Interviewer: The site on the bacterial ribonuclease VapC mixes greasy helix surfaces with polar loops, so a binder has to cover leucines while satisfying nearby hydrogen-bonding groups. Our binder is a nanobody, numbered sequentially along its chain.

The target sequence is: MSASLDANVVLRLLLNDVPKQHDAAVALLQAGGTFVVSDIALVETVFVLGRAYGLTREQQREAIHGLVILPQIVANASLFDRALALYVKHPKLSFEDCYLVTSADMTANQPLYTFDRKLASQTDAHLLVTA

The starting nanobody is: QVQLQESGGGLVQAGGSLRLSCAASGSTSSIIRMGWYRQAPGKEREQVAGIIGGDYPKYADSVKGRFTISRDNDTVYLQMNSLKPEDTAVYYCAANPPLYNIGLGRVTYWGQGTQVTVSS

Predicted complex (target, then binder):
Amino acid sequence: MSASLDANVVLRLLLNDVPKQHDAAVALLQAGGTFVVSDIALVETVFVLGRAYGLTREQQREAIHGLVILPQIVANASLFDRALALYVKHPKLSFEDCYLVTSADMTANQPLYTFDRKLASQTDAHLLVTA
Amino acid sequence: QVQLQESGGGLVQAGGSLRLSCAASGSTSSIIRMGWYRQAPGKEREQVAGIIGGDYPKYADSVKGRFTISRDNDTVYLQMNSLKPEDTAVYYCAANPPLYNIGLGRVTYWGQGTQVTVSS
């Protein structure tokens, strides 16, 4: 059986900040089957972990890594491992930008064009120059 | 592997204050939650306060308004004000990785405990 988890279910699993919802999410995983966590849900999860809970970038990386290696979870683990490594290495870049540049490379759609000077100077992204 | 070291316990008169500290060392980037538990003789260990990240504190009802938890990187503090004899217990620092409740070898790390005694 296959199903999907949204970012809030993922957050309850990771944090146990709402015990009844955490327990329900754990029970769901223990009942068997596989669960897809989409790229959008993971990007949202990274954002919320930092913004709402004050986790450091390394803590965000550890949390996502621990999730995506679970046998019940289907997700783009290689993409997120690479994007999160870039995110930790570059404190001035958003995770969303690290995801975009990583995804462009991994899907052979490089370079990513951007108007963001920090992104272009710190990654393989290319600054789109205006006349 | 995370090691936790508590300090700041001791004897205090009712109405007094103490500040507990707990320093984490080792693989601390895996720790998302730190907190304090206490165990009085003949009672079960109970959570006193916890903090997720640096910004998300929670408190037991019995200590709300009197105790404040805070975290600075890998050190967590518990400021205990207006202490009562009922607060007498061994206080344990705890730390949790993400996904610690799902049986994948991710466990709560515990300190050795520090005694707090509140005399009347």

How does it sit there?

Designer: Its CDR1 lies against the target's Leu15, Leu55 and Gln59, CDR2 against Asp17 and Tyr53, and CDR3 against Leu13, Leu14, Asn16, His22 and Leu70. All structures and outcomes here are computed predictions, and real binding may differ.

Interviewer: The first round is G53S in CDR2, where the glycine only grazes the target's Tyr53, Gly54 and Leu55. What happens?

Designer: The swap is predicted to be harmful. Serine adds just a faint contact with the target's Gln59, while the binder's Ile32 loses its packing on Leu15 and Ile52 its packing on Asp17. Even a small side chain may unsettle this loop.

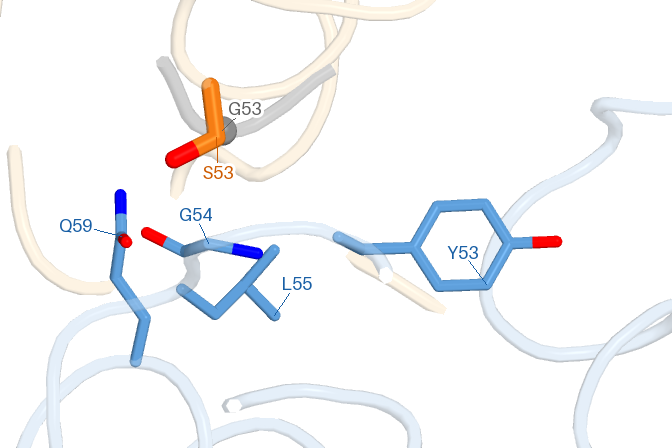
G53S is shown with the old side chain in gray, the new one in orange, and target residues Tyr53, Gly54, Leu55 and Gln59 in blue. Only one of the repeated predictions is pictured each time, with dashes for its possible hydrogen bonds; some don't hold up in repeat predictions, and the text doesn't count them.

Interviewer: What about G54S next door? That glycine lightly brushes the target's Tyr53 and Gly54.

Designer: It is expected to enhance affinity, giving the best design so far. Ser54 makes a backbone-to-backbone hydrogen bond with the target's Tyr53 and also bonds to the backbone of its Gly54. The binder's Asp55 now packs on both and adds a backbone bond to Tyr53. Serine probably steadies the loop against the target's exposed main chain.

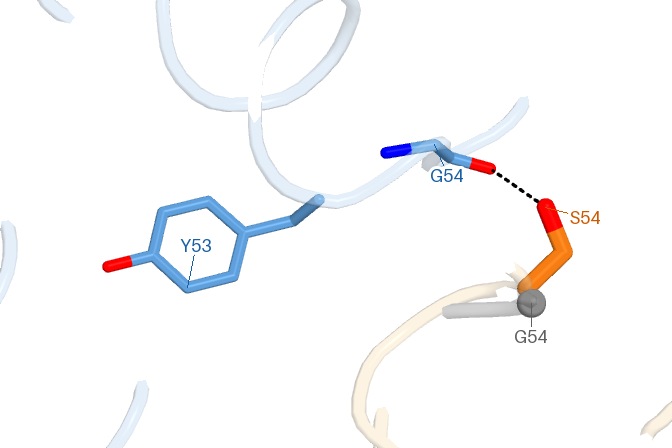
G54S appears beside target residues Tyr53 and Gly54.

Interviewer: Then S54Y replaces that serine, with its two hydrogen bonds to the target's backbone.

Designer: Tyrosine underperforms in silico. It keeps the Tyr53 bond, packs on the target's Gly54 and hydrogen-bonds to Gln59, but the binder's Asp55 loses its bond and packing. The ring may push its neighbor out of position, so serine stays.

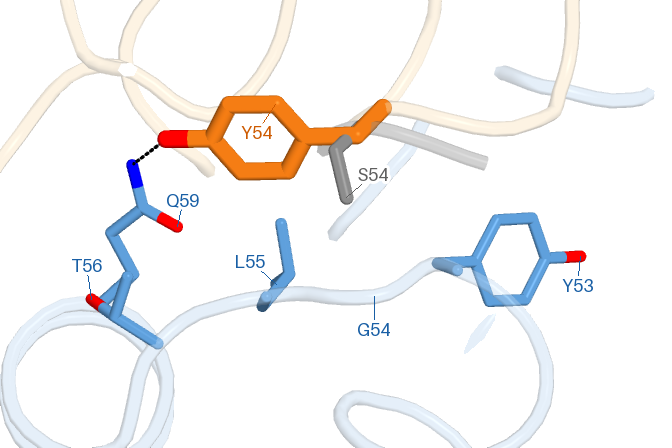
S54Y is drawn with target residues Tyr53, Gly54, Leu55, Thr56 and Gln59.

Interviewer: Now S54D, Y56K and R106Y come together. Ser54 has those backbone bonds, Tyr56 rests on the target's Tyr53, and Arg106 in CDR3 skims its Gly66.

Designer: The combination is expected to reduce affinity. Lys56 still packs on Tyr53, and Tyr106 only grazes the target's Gly66 and Ile69. The binder's Ser29 gains packing on Glu58, but Asp54 makes neither of serine's bonds, and Asp55 loses its contacts. That weakened CDR2 network is a plausible cause, though no single swap can be blamed.

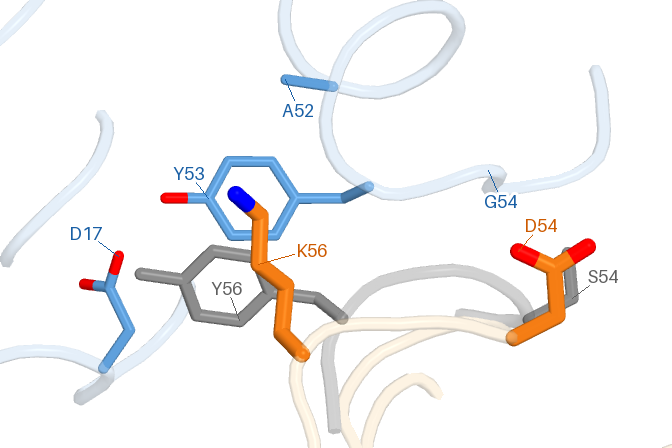
Y56K and S54D are shown with target residues Asp17, Ala52, Tyr53 and Gly54.

Interviewer: In CDR3, Tyr100 packs on the target's Asn16 and hydrogen-bonds to it. How does Y100S fare?

Designer: The prediction is that it is harmful. Ser100 has no lasting contact, and the binder's Leu99 loses its backbone bond to Leu14, although Asn101 gains a bond to His22. Serine is probably too short to engage Asn16.

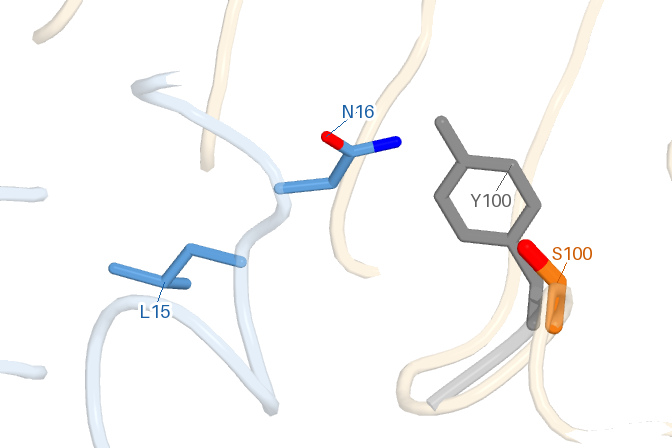
Y100S is pictured near target residues Leu15 and Asn16.

Interviewer: And P98S? The binder's proline sits against the target's Ala63.

Designer: In silico, it underperforms. Ser98 packs on the target's Leu14 instead, and the binder's Ile102 comes off Leu70. A hydroxyl may be a poor match for this nonpolar patch.

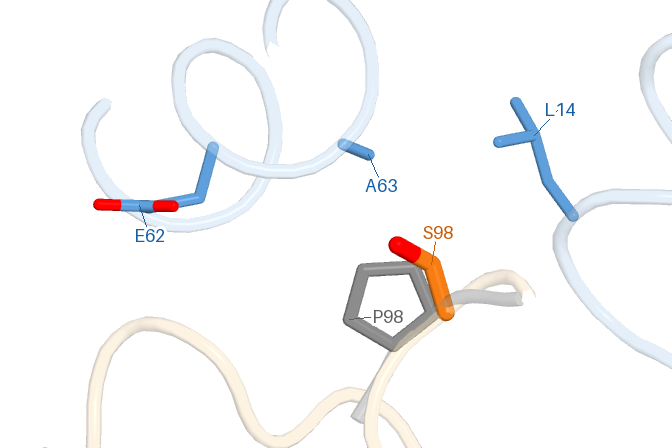
P98S is shown among target residues Leu14, Glu62 and Ala63.

Interviewer: R106T changes the arginine that has only a glancing contact with the target's Gly66.

Designer: That is predicted to be harmless, with no clear gain, so the swap is not carried forward. Thr106 makes no steady contact, and the binder's Ile102 loses its packing on Leu70. Position 106 seems peripheral.

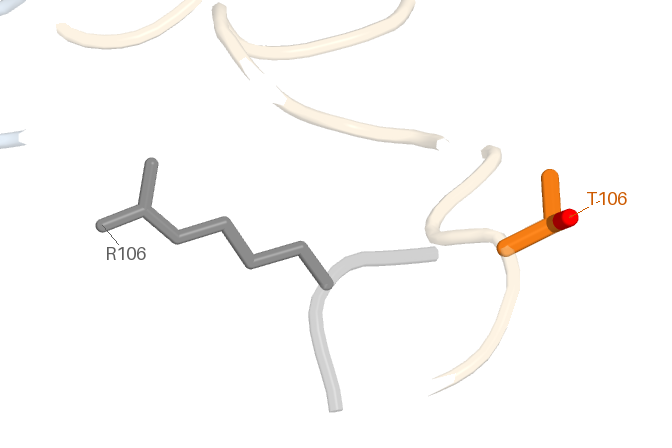
R106T is shown with the old binder laid onto the new pose and no target residue close enough to draw.

Interviewer: What does Y100E do to the tyrosine's packing and hydrogen bond on the target's Asn16?

Designer: Glutamate outperforms tyrosine in silico and joins Ser54 in the best design so far. It keeps both interactions with Asn16 and adds a bond from its own backbone to the target's His22. The binder's Asn101 also bonds to His22, while Arg33 loses its bond to the Asn16 backbone. Taken with the serine result, this suggests that position 100 needs reach and a polar end, and can do without a ring.

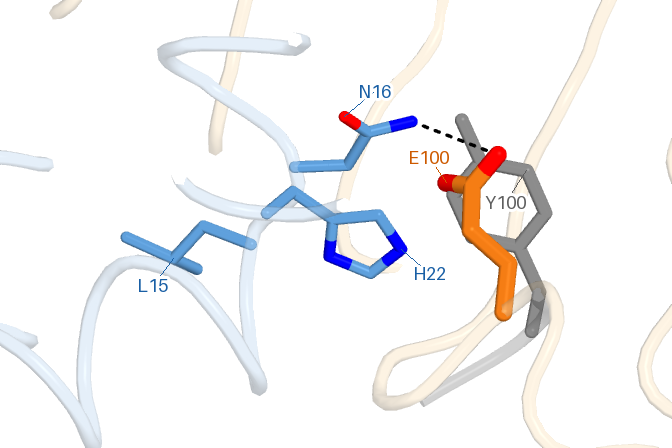
Y100E is drawn with target residues Leu15, Asn16 and His22.

Interviewer: Next is L99G. The binder's Leu99 nestles against the target's Leu13, Leu14, Gly66 and Leu67, and shares a backbone bond with Leu14.

Designer: Affinity is expected to fall. Glycine keeps the backbone bond but loses all that packing, and the binder's Asp55 loses its contacts too. New contacts from Leu104 to the target's Leu70 and from Arg106 to its Gly66 do not compensate. The likely cost is an unfilled hydrophobic pocket.

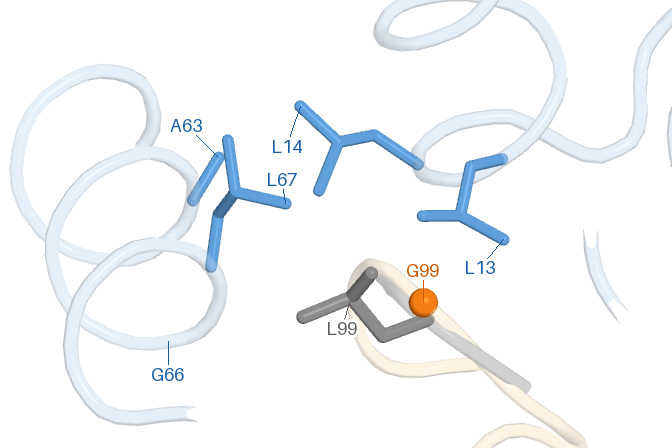
L99G is shown with target residues Leu13, Leu14, Ala63, Gly66 and Leu67.

Interviewer: This round combines G53W, L99V and E100N. Gly53 lies loosely by the target's Tyr53, Gly54 and Leu55, Leu99 fills that pocket, and Glu100 engages Asn16 and His22.

Designer: Together they are predicted to be very harmful. The binder can no longer be placed reliably, so there are no contacts to interpret. Tryptophan may crowd CDR2, and the shorter CDR3 side chains may fall short of their partners, but these effects cannot be separated.

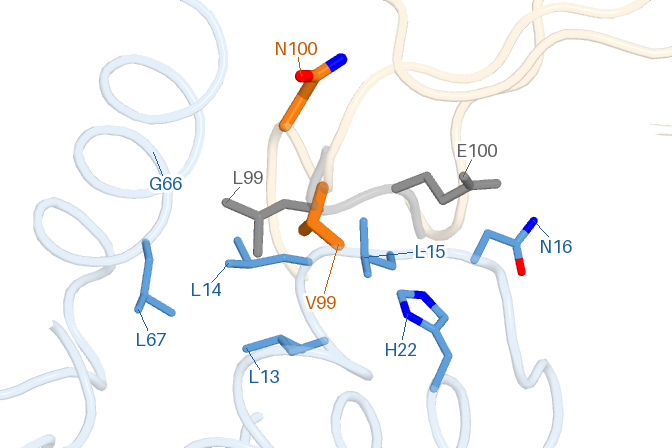
L99V and E100N appear with target residues including Leu13, Leu14, Asn16, His22 and Leu67.

Interviewer: Over in CDR1, Ser29 currently hydrogen-bonds to the target's Glu62. What about S29H?

Designer: Predicted affinity is essentially unchanged, and serine is retained. His29 packs on the target's Glu58 in place of the Glu62 bond, apparently an even trade.

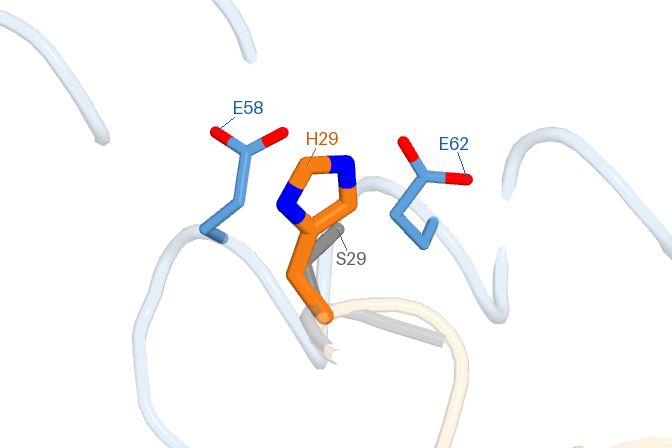
S29H is pictured with target residues Glu58 and Glu62.

Interviewer: I32W alters a CDR1 residue tucked against the target's Leu15 and Leu55.

Designer: It is expected to reduce affinity sharply, and no trustworthy binding arrangement emerges. Both side chains are hydrophobic, so the likely trouble is shape: the broad, rigid indole may not fit where isoleucine does.

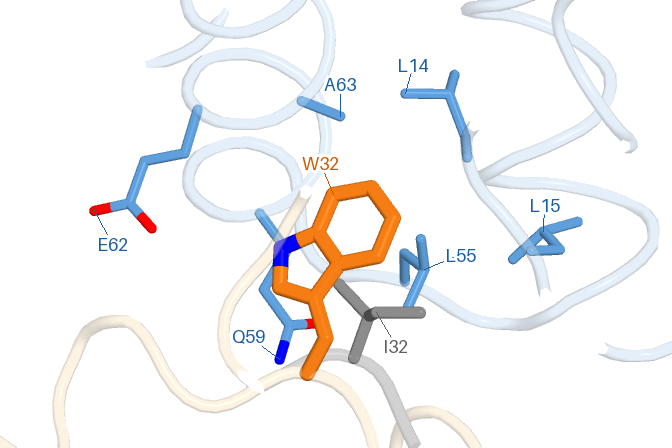
I32W is shown with target residues including Leu15, Leu55, Gln59 and Ala63.

Interviewer: Now R33K, Y56F and P98A. At this stage Arg33 hardly contacts the target's Leu15 and Asn16, Tyr56 packs on its Tyr53, and Pro98 on its Ala63.

Designer: The set is predicted to be helpful, and all three enter the best design so far. Lys33 bonds to the backbone of the target's Leu15, Phe56 keeps the Tyr53 packing, and Ala98 packs on both Leu14 and Ala63. The binder's Asn101 gains packing on His22, while Glu100 loses its backbone bond there. Alanine may suit the nonpolar patch better than serine does, but the credit belongs to the group.

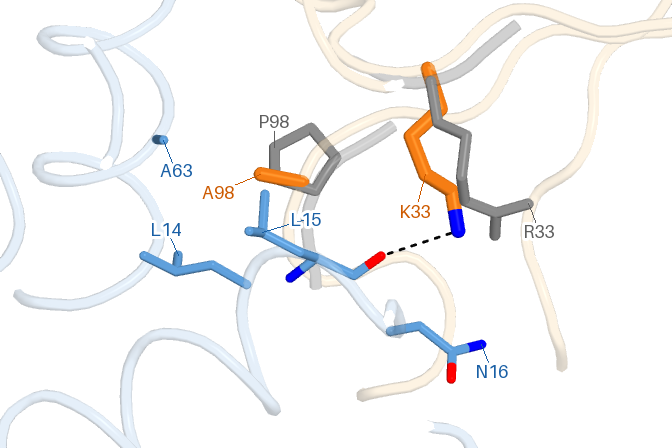
P98A and R33K are drawn with target residues Leu14, Leu15, Asn16 and Ala63.

Interviewer: How about L99M, for the leucine that packs on the target's Leu13, Leu14, Gly66 and Leu67 and bonds to the Leu14 backbone?

Designer: Methionine underperforms in silico. It preserves all those interactions and reaches the target's Leu70, and the binder's Ile102 gains packing on Leu13, so the contacts do not explain the result. Perhaps leucine's branched, less flexible shape fits better.

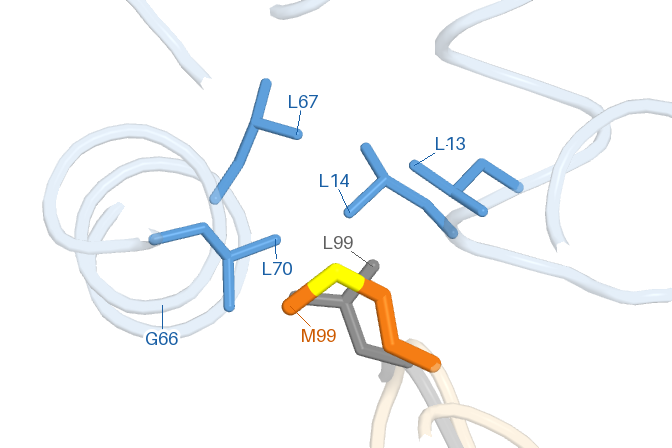
L99M is shown with target residues Leu13, Leu14, Gly66, Leu67 and Leu70.

Interviewer: And S54Q, where serine still bonds to the backbone of the target's Tyr53 and Gly54?

Designer: That swap is predicted to be harmful. Gln54 makes backbone-to-backbone bonds with both, but the binder's Asp55 stops packing on Tyr53. As with tyrosine, a larger side chain seems to disturb its neighbor.

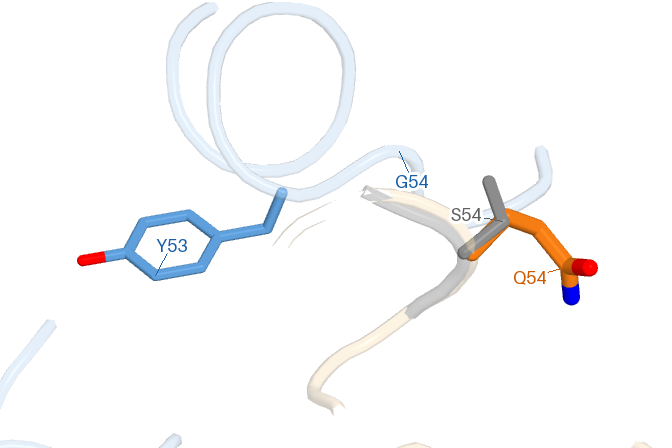
S54Q appears beside target residues Tyr53 and Gly54.

Interviewer: Which design comes out best overall?

Designer: The one carrying R33K, G54S, Y56F, P98A and Y100E. It far outperforms the starting nanobody in silico, with a confidently predicted interface.

Its sequence is: QVQLQESGGGLVQAGGSLRLSCAASGSTSSIIKMGWYRQAPGKEREQVAGIIGSDFPKYADSVKGRFTISRDNDTVYLQMNSLKPEDTAVYYCAANPALENIGLGRVTYWGQGTQVTVSS

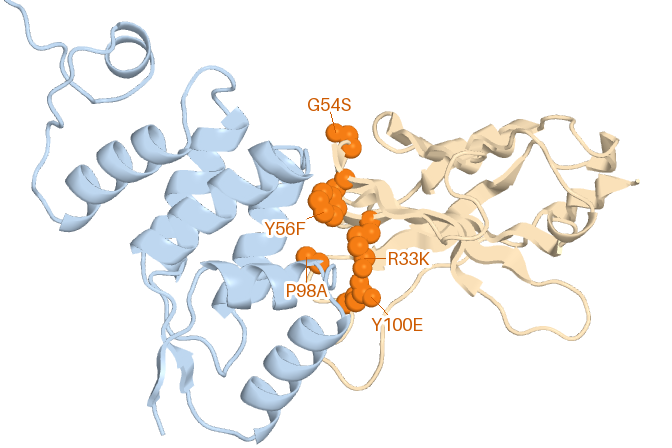
The whole final complex is shown with the target in pale blue, the binder in pale orange, and side chains that differ from the start as orange spheres.

Interviewer: So what does this target want from a binder?

Designer: The predictions favor well-fitted hydrophobic side chains on its leucines: the binder's Leu99 against Leu13, Leu14 and Leu67, and Ile32 against Leu15 and Leu55. In CDR2 they favor glycine at 53 and a small, polar serine at 54, with Asp55 also held against the target's backbone. Position 100 does best with glutamate, which reaches the target's Asn16. Lys33, Phe56 and Ala98 are supported as a set, while positions 29 and 106 each tolerate the one swap tested alone.

The predictions argue against tryptophan at 32, serine at 53, 98 or 100, larger side chains at 54, and glycine or methionine at 99. Extra contacts alone do not ensure a better predicted design, especially when a neighboring residue loses its own.